# Editing a minibinder against a Bifidobacterium GTP-binding protein

Target, a Bifidobacterium GTP-binding protein or one domain of it: MFNVDDSELQNSELKKKLADSVAPAPAIFLNAQFESELTELDEADAREMLQDAGLEESGLDQLARVGFDILGLQTFLTAGEKEVRAWQIHKGWTAPQAAGVIHTDFEKGFIKAEVVSYDDFVDANGSMAKIKEEGKLRLEGKDYVMQDGDIVEFKFNVSKA

Starting binder, 63 residues: QKYIDINSPEFKLFMDLLEEYIFIMEQPRYIKPFSNGKEYRYYKRLKRKVGKQLVKAIIKLYQ

Predicted complex (target, then binder):
């Protein structure tokens, strides 16, 4: 991450030279004072300030996107009766490891995971009854490697904790 | 030119806030089709709050 002033942020040649100096690592450029000023504005004013600077997104949002990828993170979802919630795990984690992010006891007591893809969940408008009727719900065991966007309900036995 | 000490309290705070900010950014992306707007606005406000803390942590990290 490079903390630069406004003129440096607009200098494509300088940014290319700096990015090349750290390759293959990604380079992120931001002005920390500019980012501080953005946080004080509502969404409409912040968008105008970004547009006036010739920027499509804040440096913080860029940092978060790049950080998500570098940290090797991916997302899974739990769908409750009235709520869908996103959780972050590391790529390559198994279903028991993912359950442990919700609660540490869920990893130890893991039995199975009921999994549906995000696209199938959206296509069914969140109806688990429709998903089951269409045969889209999968039962996965302890060796299942989580896929990005999986909607999961874990089955577990907390009495063995 | 400073090297960042990855074992420093300042770096730990930066990483914790970055992870929280990532989490907050991901919630609206996935919940929008299923939310009534109240939850969506809550996460947007939370993003602003954590974003302020994250910027302060970035400034402190480079001091």
């Amino acid at each position: 991450m490079f903390n630069v002033d406004d003129s440096e942020l607009q200098n494509s040649e300088l940014k290319k030279k700096l990015a090349d100096s750290v390759a293959p690592a990604p380079a992120i450029f931001l002005n920390a004072q500019f980012e501080s000023e953005l946080t004080e504005l509502d969404e409409a004013d912040a968008r105008e300030m970004l547009q006036d600077a010739g920027l499509e997104e804040s440096g913080l949002d860029q940092l978060a996107r790049v950080g998500f990828d570098i940290l090797g993170l991916q997302t899974f979802l739990t769908a409750g009766e009235k709520e869908v919630r996103a959780w972050q795990i590391h790529k390559g984690w198994t279903a028991p490891q993912a359950a442990g992010v919700i609660h540490t006891d869920f990893e130890k007591g893991f039995i199975k995971a009921e999994v549906v893809s995000y696209d199938d969940f959206v296509d069914a408008n969140g109806s688990m009854a429709k998903i089951k009727e269409e045969g889209k719900l999968r039962l996965e065991g302890k060796d299942y490697v989580m896929q990005d966007g999986d909607i999961v309900e874990f089955k577990f036995n907390v009495s063995k904790a | 030119q400073k090297y960042i000490d990855i074992n420093s309290p300042e770096f730990k705070l930066f990483m914790d806030l970055l992870e929280e900010y990532i989490f907050i950014m991901e919630q609206p992306r996935y919940i929008k089709p299923f939310s009534n707007g109240k939850e969506y606005r809550y996460y947007k406000r939370l993003k602003r709050k954590v974003g302020k803390q994250l910027v302060k942590a970035i400034i402190k990290l480079y001091q």

The site combined a largely nonpolar helical surface (target L60, L63, A64, F68), a strand region around target V84 and Y118, and an acidic stretch (target E35, E40, E43). The binder's first helix lay across the helical surface and reached the strands, while its second helix faced the acidic stretch. All structures and binding effects here came from computation, not experiment.

Each design was made from the current lead, initially the starting binder, and compared with it. Edits always refer to the binder and came in groups, so explanations for individual residues are inferences.

## Design 1: Y21W, I22M, R29Y

In the first helix, Y21 lay against target L60 and A64 and hydrogen-bonded to D61. Binder I22 touched target A64 and F68, and R29 grazed target Y118. The edits were predicted to be harmless, without advancing the lead.

W21 bonded to the target's L60 backbone instead, M22 added target G67, and Y29 bonded to the target's V84 backbone. Losing binder Q27's contacts with target A86 may have offset these gains.

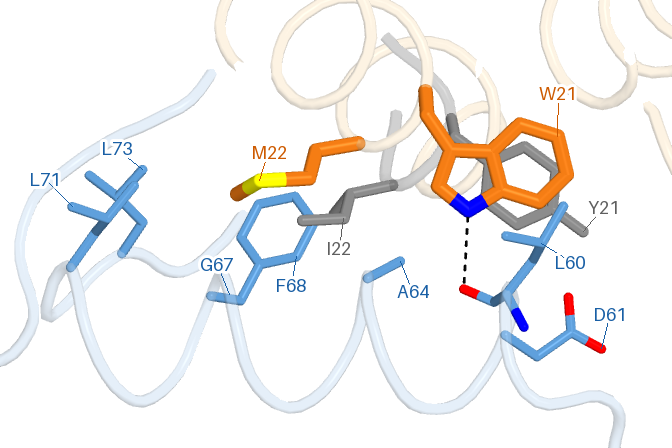
I22M and Y21W near target L60, D61, A64 and F68, with old side chains gray, new ones orange and target residues blue. In every panel, a dashed line is a polar contact in that particular model; a bond that most other predictions lack is treated as absent in the text.

## Design 2: M25Q, R29F, F34Y, R48L

Binder M25 rested on target D61 and A64, and loop residue F34 on target V84, F121 and V122. Binder R29 and R48 made only glancing contacts. The prediction came out level, and the lead stayed.

Y34 shifted to target K82, E83 and V84 and bonded to the G80 backbone, apparently trading nonpolar contact for polar. Binder Q25, F29 and L48 contributed little or no contact.

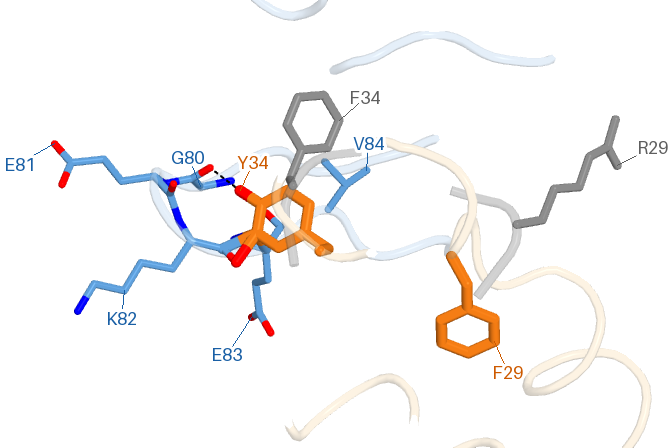
F34Y and R29F near target G80 to V84, with the old binder laid onto the new pose.

## Design 3: K2Y, V55A

Binder K2 had no lasting partner, while V55, in the second helix, touched target E35, S36 and L60. This pair made no appreciable difference to the prediction and was not kept.

Y2 also stayed free. A55 gave up target L60 but retained E35 and S36, suggesting that a methyl group sufficed here.

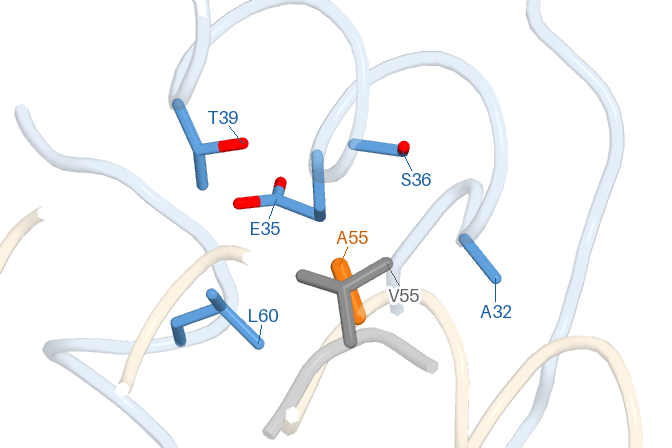
V55A beside target E35, S36 and L60.

## Design 4: F23E, I31L

In the first helix, F23 leaned on target Q88 and I31 on target V84. The edits were predicted to be helpful, and this design became the current lead.

L31 kept target V84, E23 only brushed target Q88, and binder I22 gained target G67. An aromatic ring may have been poorly suited to a polar glutamine neighbor, but the contacts did not clearly explain the gain.

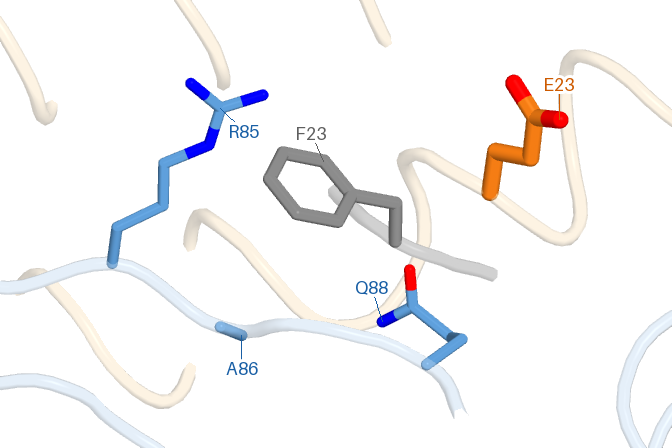
F23E near target R85, A86 and Q88.

## Design 5: I22V, Y30H, K44V

Binder I22 covered target A64, G67 and F68, Y30 touched target T75, L77 and Y118, and K44 formed a salt bridge with target E43. The design came out behind in the prediction.

Each replacement gave something up: V22 lost target G67, H30 lost target Y118, and V44 lost the salt bridge. Shorter side chains and the missing charge could all have contributed.

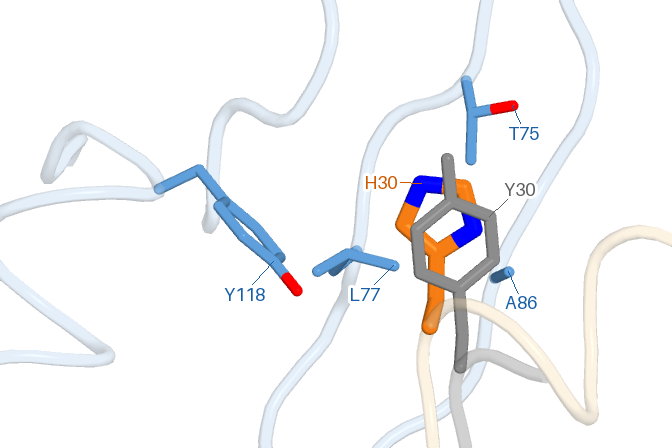
Y30H near target T75, L77 and Y118.

## Design 6: E23D, Y30R, F34I

Binder E23 skimmed target Q88, Y30 lay against target T75, L77 and Y118, and F34 touched target V84 and F121. These edits came out ahead in the prediction and were carried forward.

R30 formed a salt bridge with target D148 and a backbone hydrogen bond with Y118. D23 made a backbone hydrogen bond with target Q88, and I34 kept the ring's nonpolar partners. Arginine plausibly suited its position because its long chain could lie along the tyrosine while its charge reached the aspartate.

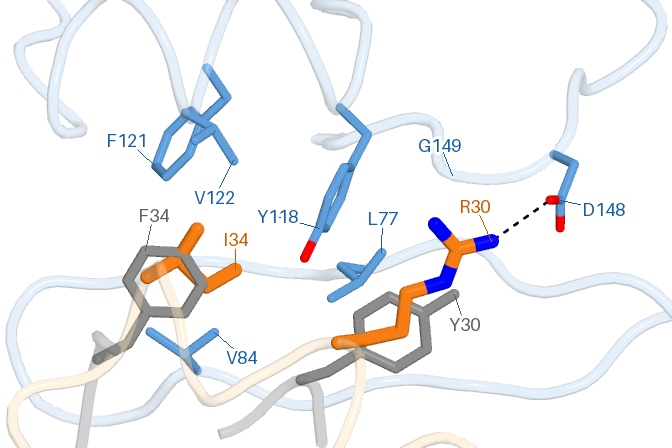
Y30R and F34I among target V84, Y118, F121 and D148.

## Design 7: R30Y, E39Q

Binder R30 engaged target Y118 and D148, and E39, in the second helix, bonded to the target's V84 backbone. The pair was predicted to be harmful.

Q39 preserved that bond. Y30 touched target T75, L77, Y118 and G149, but offered D148 only a neutral hydrogen bond. The broader contact probably failed to compensate for the lost charge pair.

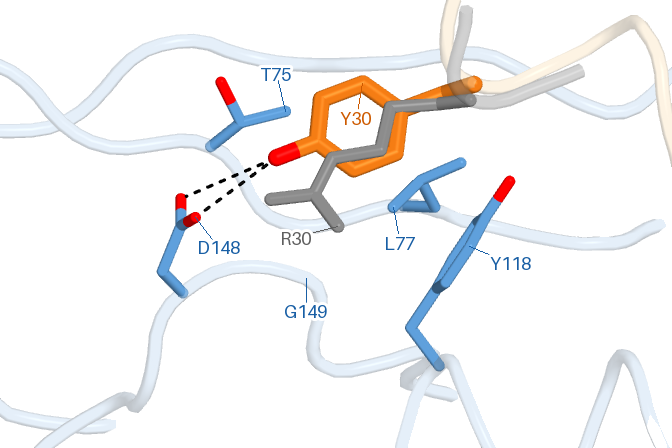
R30Y near target T75, L77, Y118 and D148.

## Design 8: K52Y, V55R

Binder K52 touched target T39 and paired with E40, while V55 sat against target E35, S36 and L60. In the prediction, this design fell behind the current lead.

Y52 lost the salt bridge. R55 formed a new one with target E35 and hydrogen-bonded to S58, but these did not rescue the design. The lost lysine, the bulk of arginine in a close-fitting spot, or both may have been responsible.

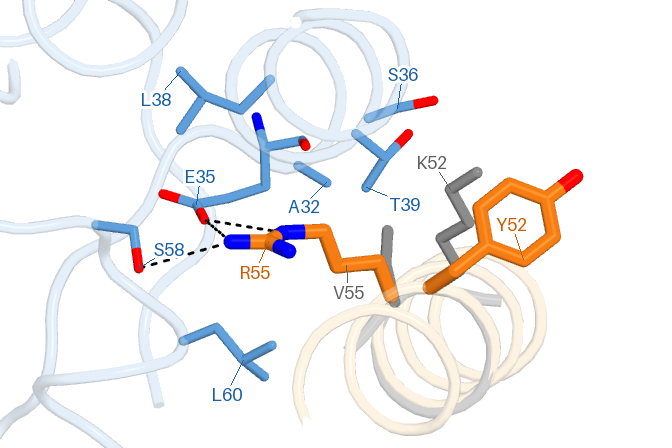
V55R and K52Y near target E35, S36, T39 and S58.

## Design 9: R30I, I34V, K44L, I58M

Binder R30 and K44 paired with target D148 and E43, respectively. Binder I34 touched target V84 and F121, and I58 touched target M1 and L30. Together the edits were predicted to be harmful.

Both salt bridges disappeared, and V34 traded target V84 for Y118, while M58 kept its partners. Nonpolar replacements likely left the target's acids less well complemented.

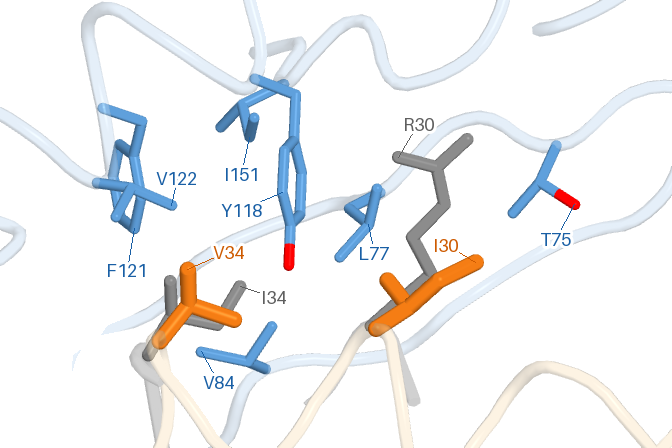
I34V and R30I among target L77, V84, Y118 and F121.

## Design 10: E26F, R29Y, E39I

Binder E26 lay against target F68, R29 grazed target Y118, and E39 bonded to the target's V84 backbone. The design came out far behind in the prediction.

F26 touched target R65 and F68, displacing or accompanying the loss of binder M25's contact with F68, and Y29 remained peripheral. I39 touched target E83 but lost the hydrogen bond. A nonpolar group at this polar edge may have been costly, though the contacts hardly explained so large a drop.

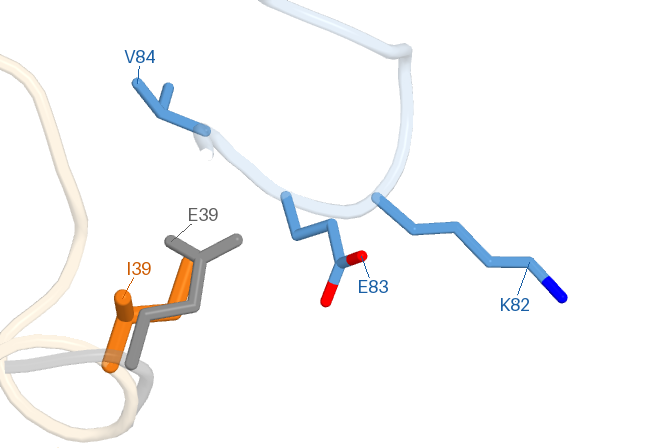
E39I beside target K82, E83 and V84.

## Design 11: E26R, L31G

Binder E26 touched target F68, and L31 covered target V84 and R85. The edits were predicted to be very harmful.

The binder could not be placed reliably, so no new contacts could be assigned. Glycine removed a nonpolar side chain and tends to destabilize helices, while arginine reversed the charge at position 26. Either could have disrupted the fit.

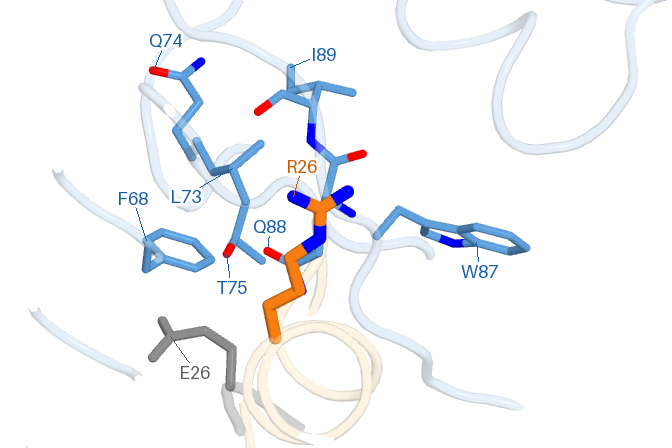
E26R near target F68, T75 and Q88, with the variant laid onto the earlier design's pose.

## Design 12: F14Y, Q27R, I34M

Binder F14 touched target M1 and L63, Q27 lay against target A86 and bonded to its backbone, and I34 touched target V84 and F121. The prediction put this design behind.

Y14 lost target L63, perhaps because its hydroxyl suited that nonpolar patch poorly. R27 kept only the hydrogen bond. M34 added target Y118 and I151, but binder E39 lost its backbone bond and sat near the like-charged target E83.

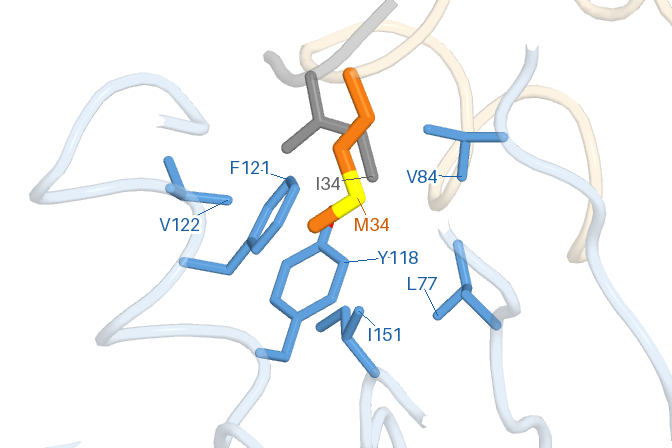
I34M among target V84, Y118, F121 and I151.

## Design 13: F14Y, I22Q, Q27I, K47R

Binder F14 touched target M1 and L63, and I22 covered target A64, G67 and F68. Binder Q27 bonded to the target's A86 backbone, and K47 paired with target D61. This combination came out far behind in the prediction.

No dependable binding arrangement emerged. The edits brought polar groups to a nonpolar surface and removed an amide beside the target's strand backbone, a plausible double mismatch.

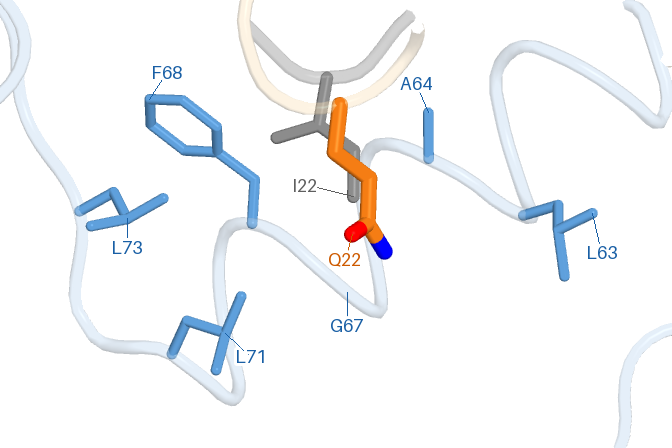
I22Q near target A64, G67 and F68.

## Design 14: M25R, V55A

Binder M25 lay against target A64, R65 and F68, and V55 against target E35, S36 and L60. The pair was predicted to be helpful and became the current lead.

R25 formed a salt bridge with target D61, despite the nearby positive charge of target R65. A55 again released target L60, and binder E26 gained a hydrogen bond to target T75. Since V55A had been part of a neutral pair in design 3, M25R was the likelier contributor, although the background differed.

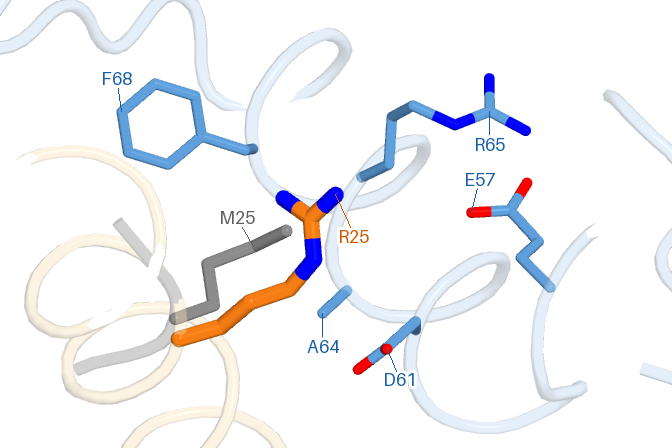
M25R near target D61, A64 and R65.

## Design 15: E26Q, S35A, E39Q, K56D

Binder E26 touched target F68 and Q88 and bonded to T75. Binder E39 touched target E83 and V84 and bonded to the V84 backbone, while S35 and K56 had no regular partners. The design came out ahead in the prediction and took over as the current lead.

Q26 kept target F68 and Q88 without the T75 bond, Q39 bonded to the target's K82 backbone, and A35 stayed free. Binder D56 and K52 both bonded to target S36. These bonds, and removing a negative charge beside target E83, may have outweighed the loss of binder R25's salt bridge. E39Q had also been in the unsuccessful design 7, which pointed to R30Y as the liability there.

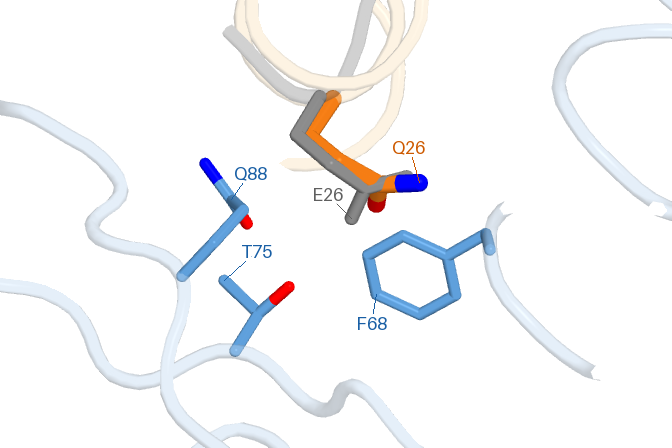
E26Q near target F68, T75 and Q88.

## Design 16: Y21F, L31M, I34A, A55L

Binder Y21 hydrogen-bonded to target D61, and L31 covered target V84 and R85. Binder I34 touched target V84, Y118 and F121, and A55 touched target E35 and S36. The edits were predicted to be strongly harmful.

F21 lost the D61 bond, M31 lost target R85, and A34 lost target Y118. L55 added target A32, possibly at the price of crowding. Several small losses may have accumulated.

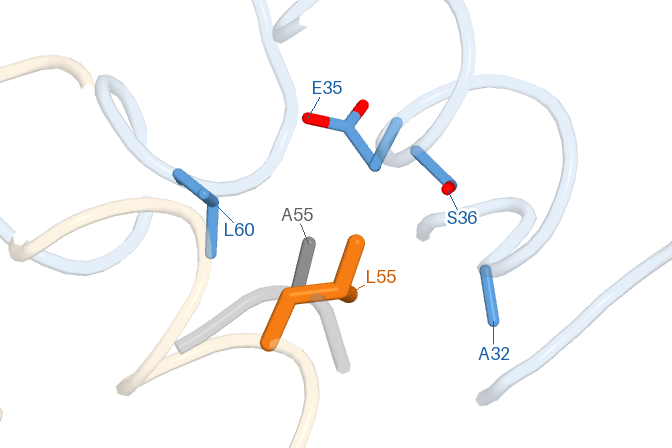
A55L near target A32, E35, S36 and L60.

## The resulting binder

Design 15 was the best overall, far ahead of the start in the prediction and with a confidently modelled interface. Its net edits were F23D, M25R, E26Q, Y30R, I31L, F34I, S35A, E39Q, V55A and K56D.

Final sequence: QKYIDINSPEFKLFMDLLEEYIDIRQQPRRLKPIANGKQYRYYKRLKRKVGKQLADAIIKLYQ

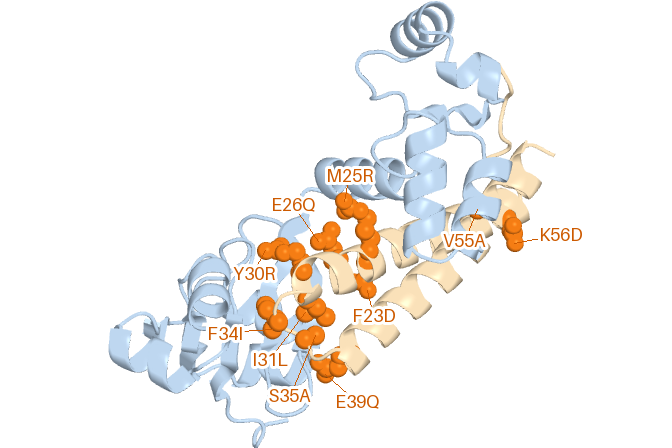
The whole final complex, with the target pale blue, the binder pale orange and side chains that differ from the start shown as orange spheres.

## What the predictions favored

The predictions favored nonpolar binder residues F14, L18 and I22 over target L63, A64 and F68, with Y21 alongside bonding to target D61. Around target V84 and F121, they favored medium aliphatic side chains, L31 and I34. Binder L54, I58, I59 and Y62 covered target L60 and the N-terminal region, though these positions were little explored.

Charge pairs bordered this core: binder R30 with target D148, K44 with E43, K47 with D61 and K52 with E40. Arginine at position 30 had the best support, since every design that replaced it fell behind. The favored binder also had R25 beside target D61, a small A55, and polar D23, Q26, Q27, Q39 and D56 facing polar side chains or exposed backbone.

The predictions argued against added polarity at binder positions 14 and 22, uncharged replacements at 30, 44 and 52, glycine at 31, very small residues at 34, and side chains larger than valine at 55. Phenylalanine or arginine at 26 and isoleucine at 27 or 39 appeared only in designs that fell far behind. Because no edit was tried alone, these preferences remained tentative.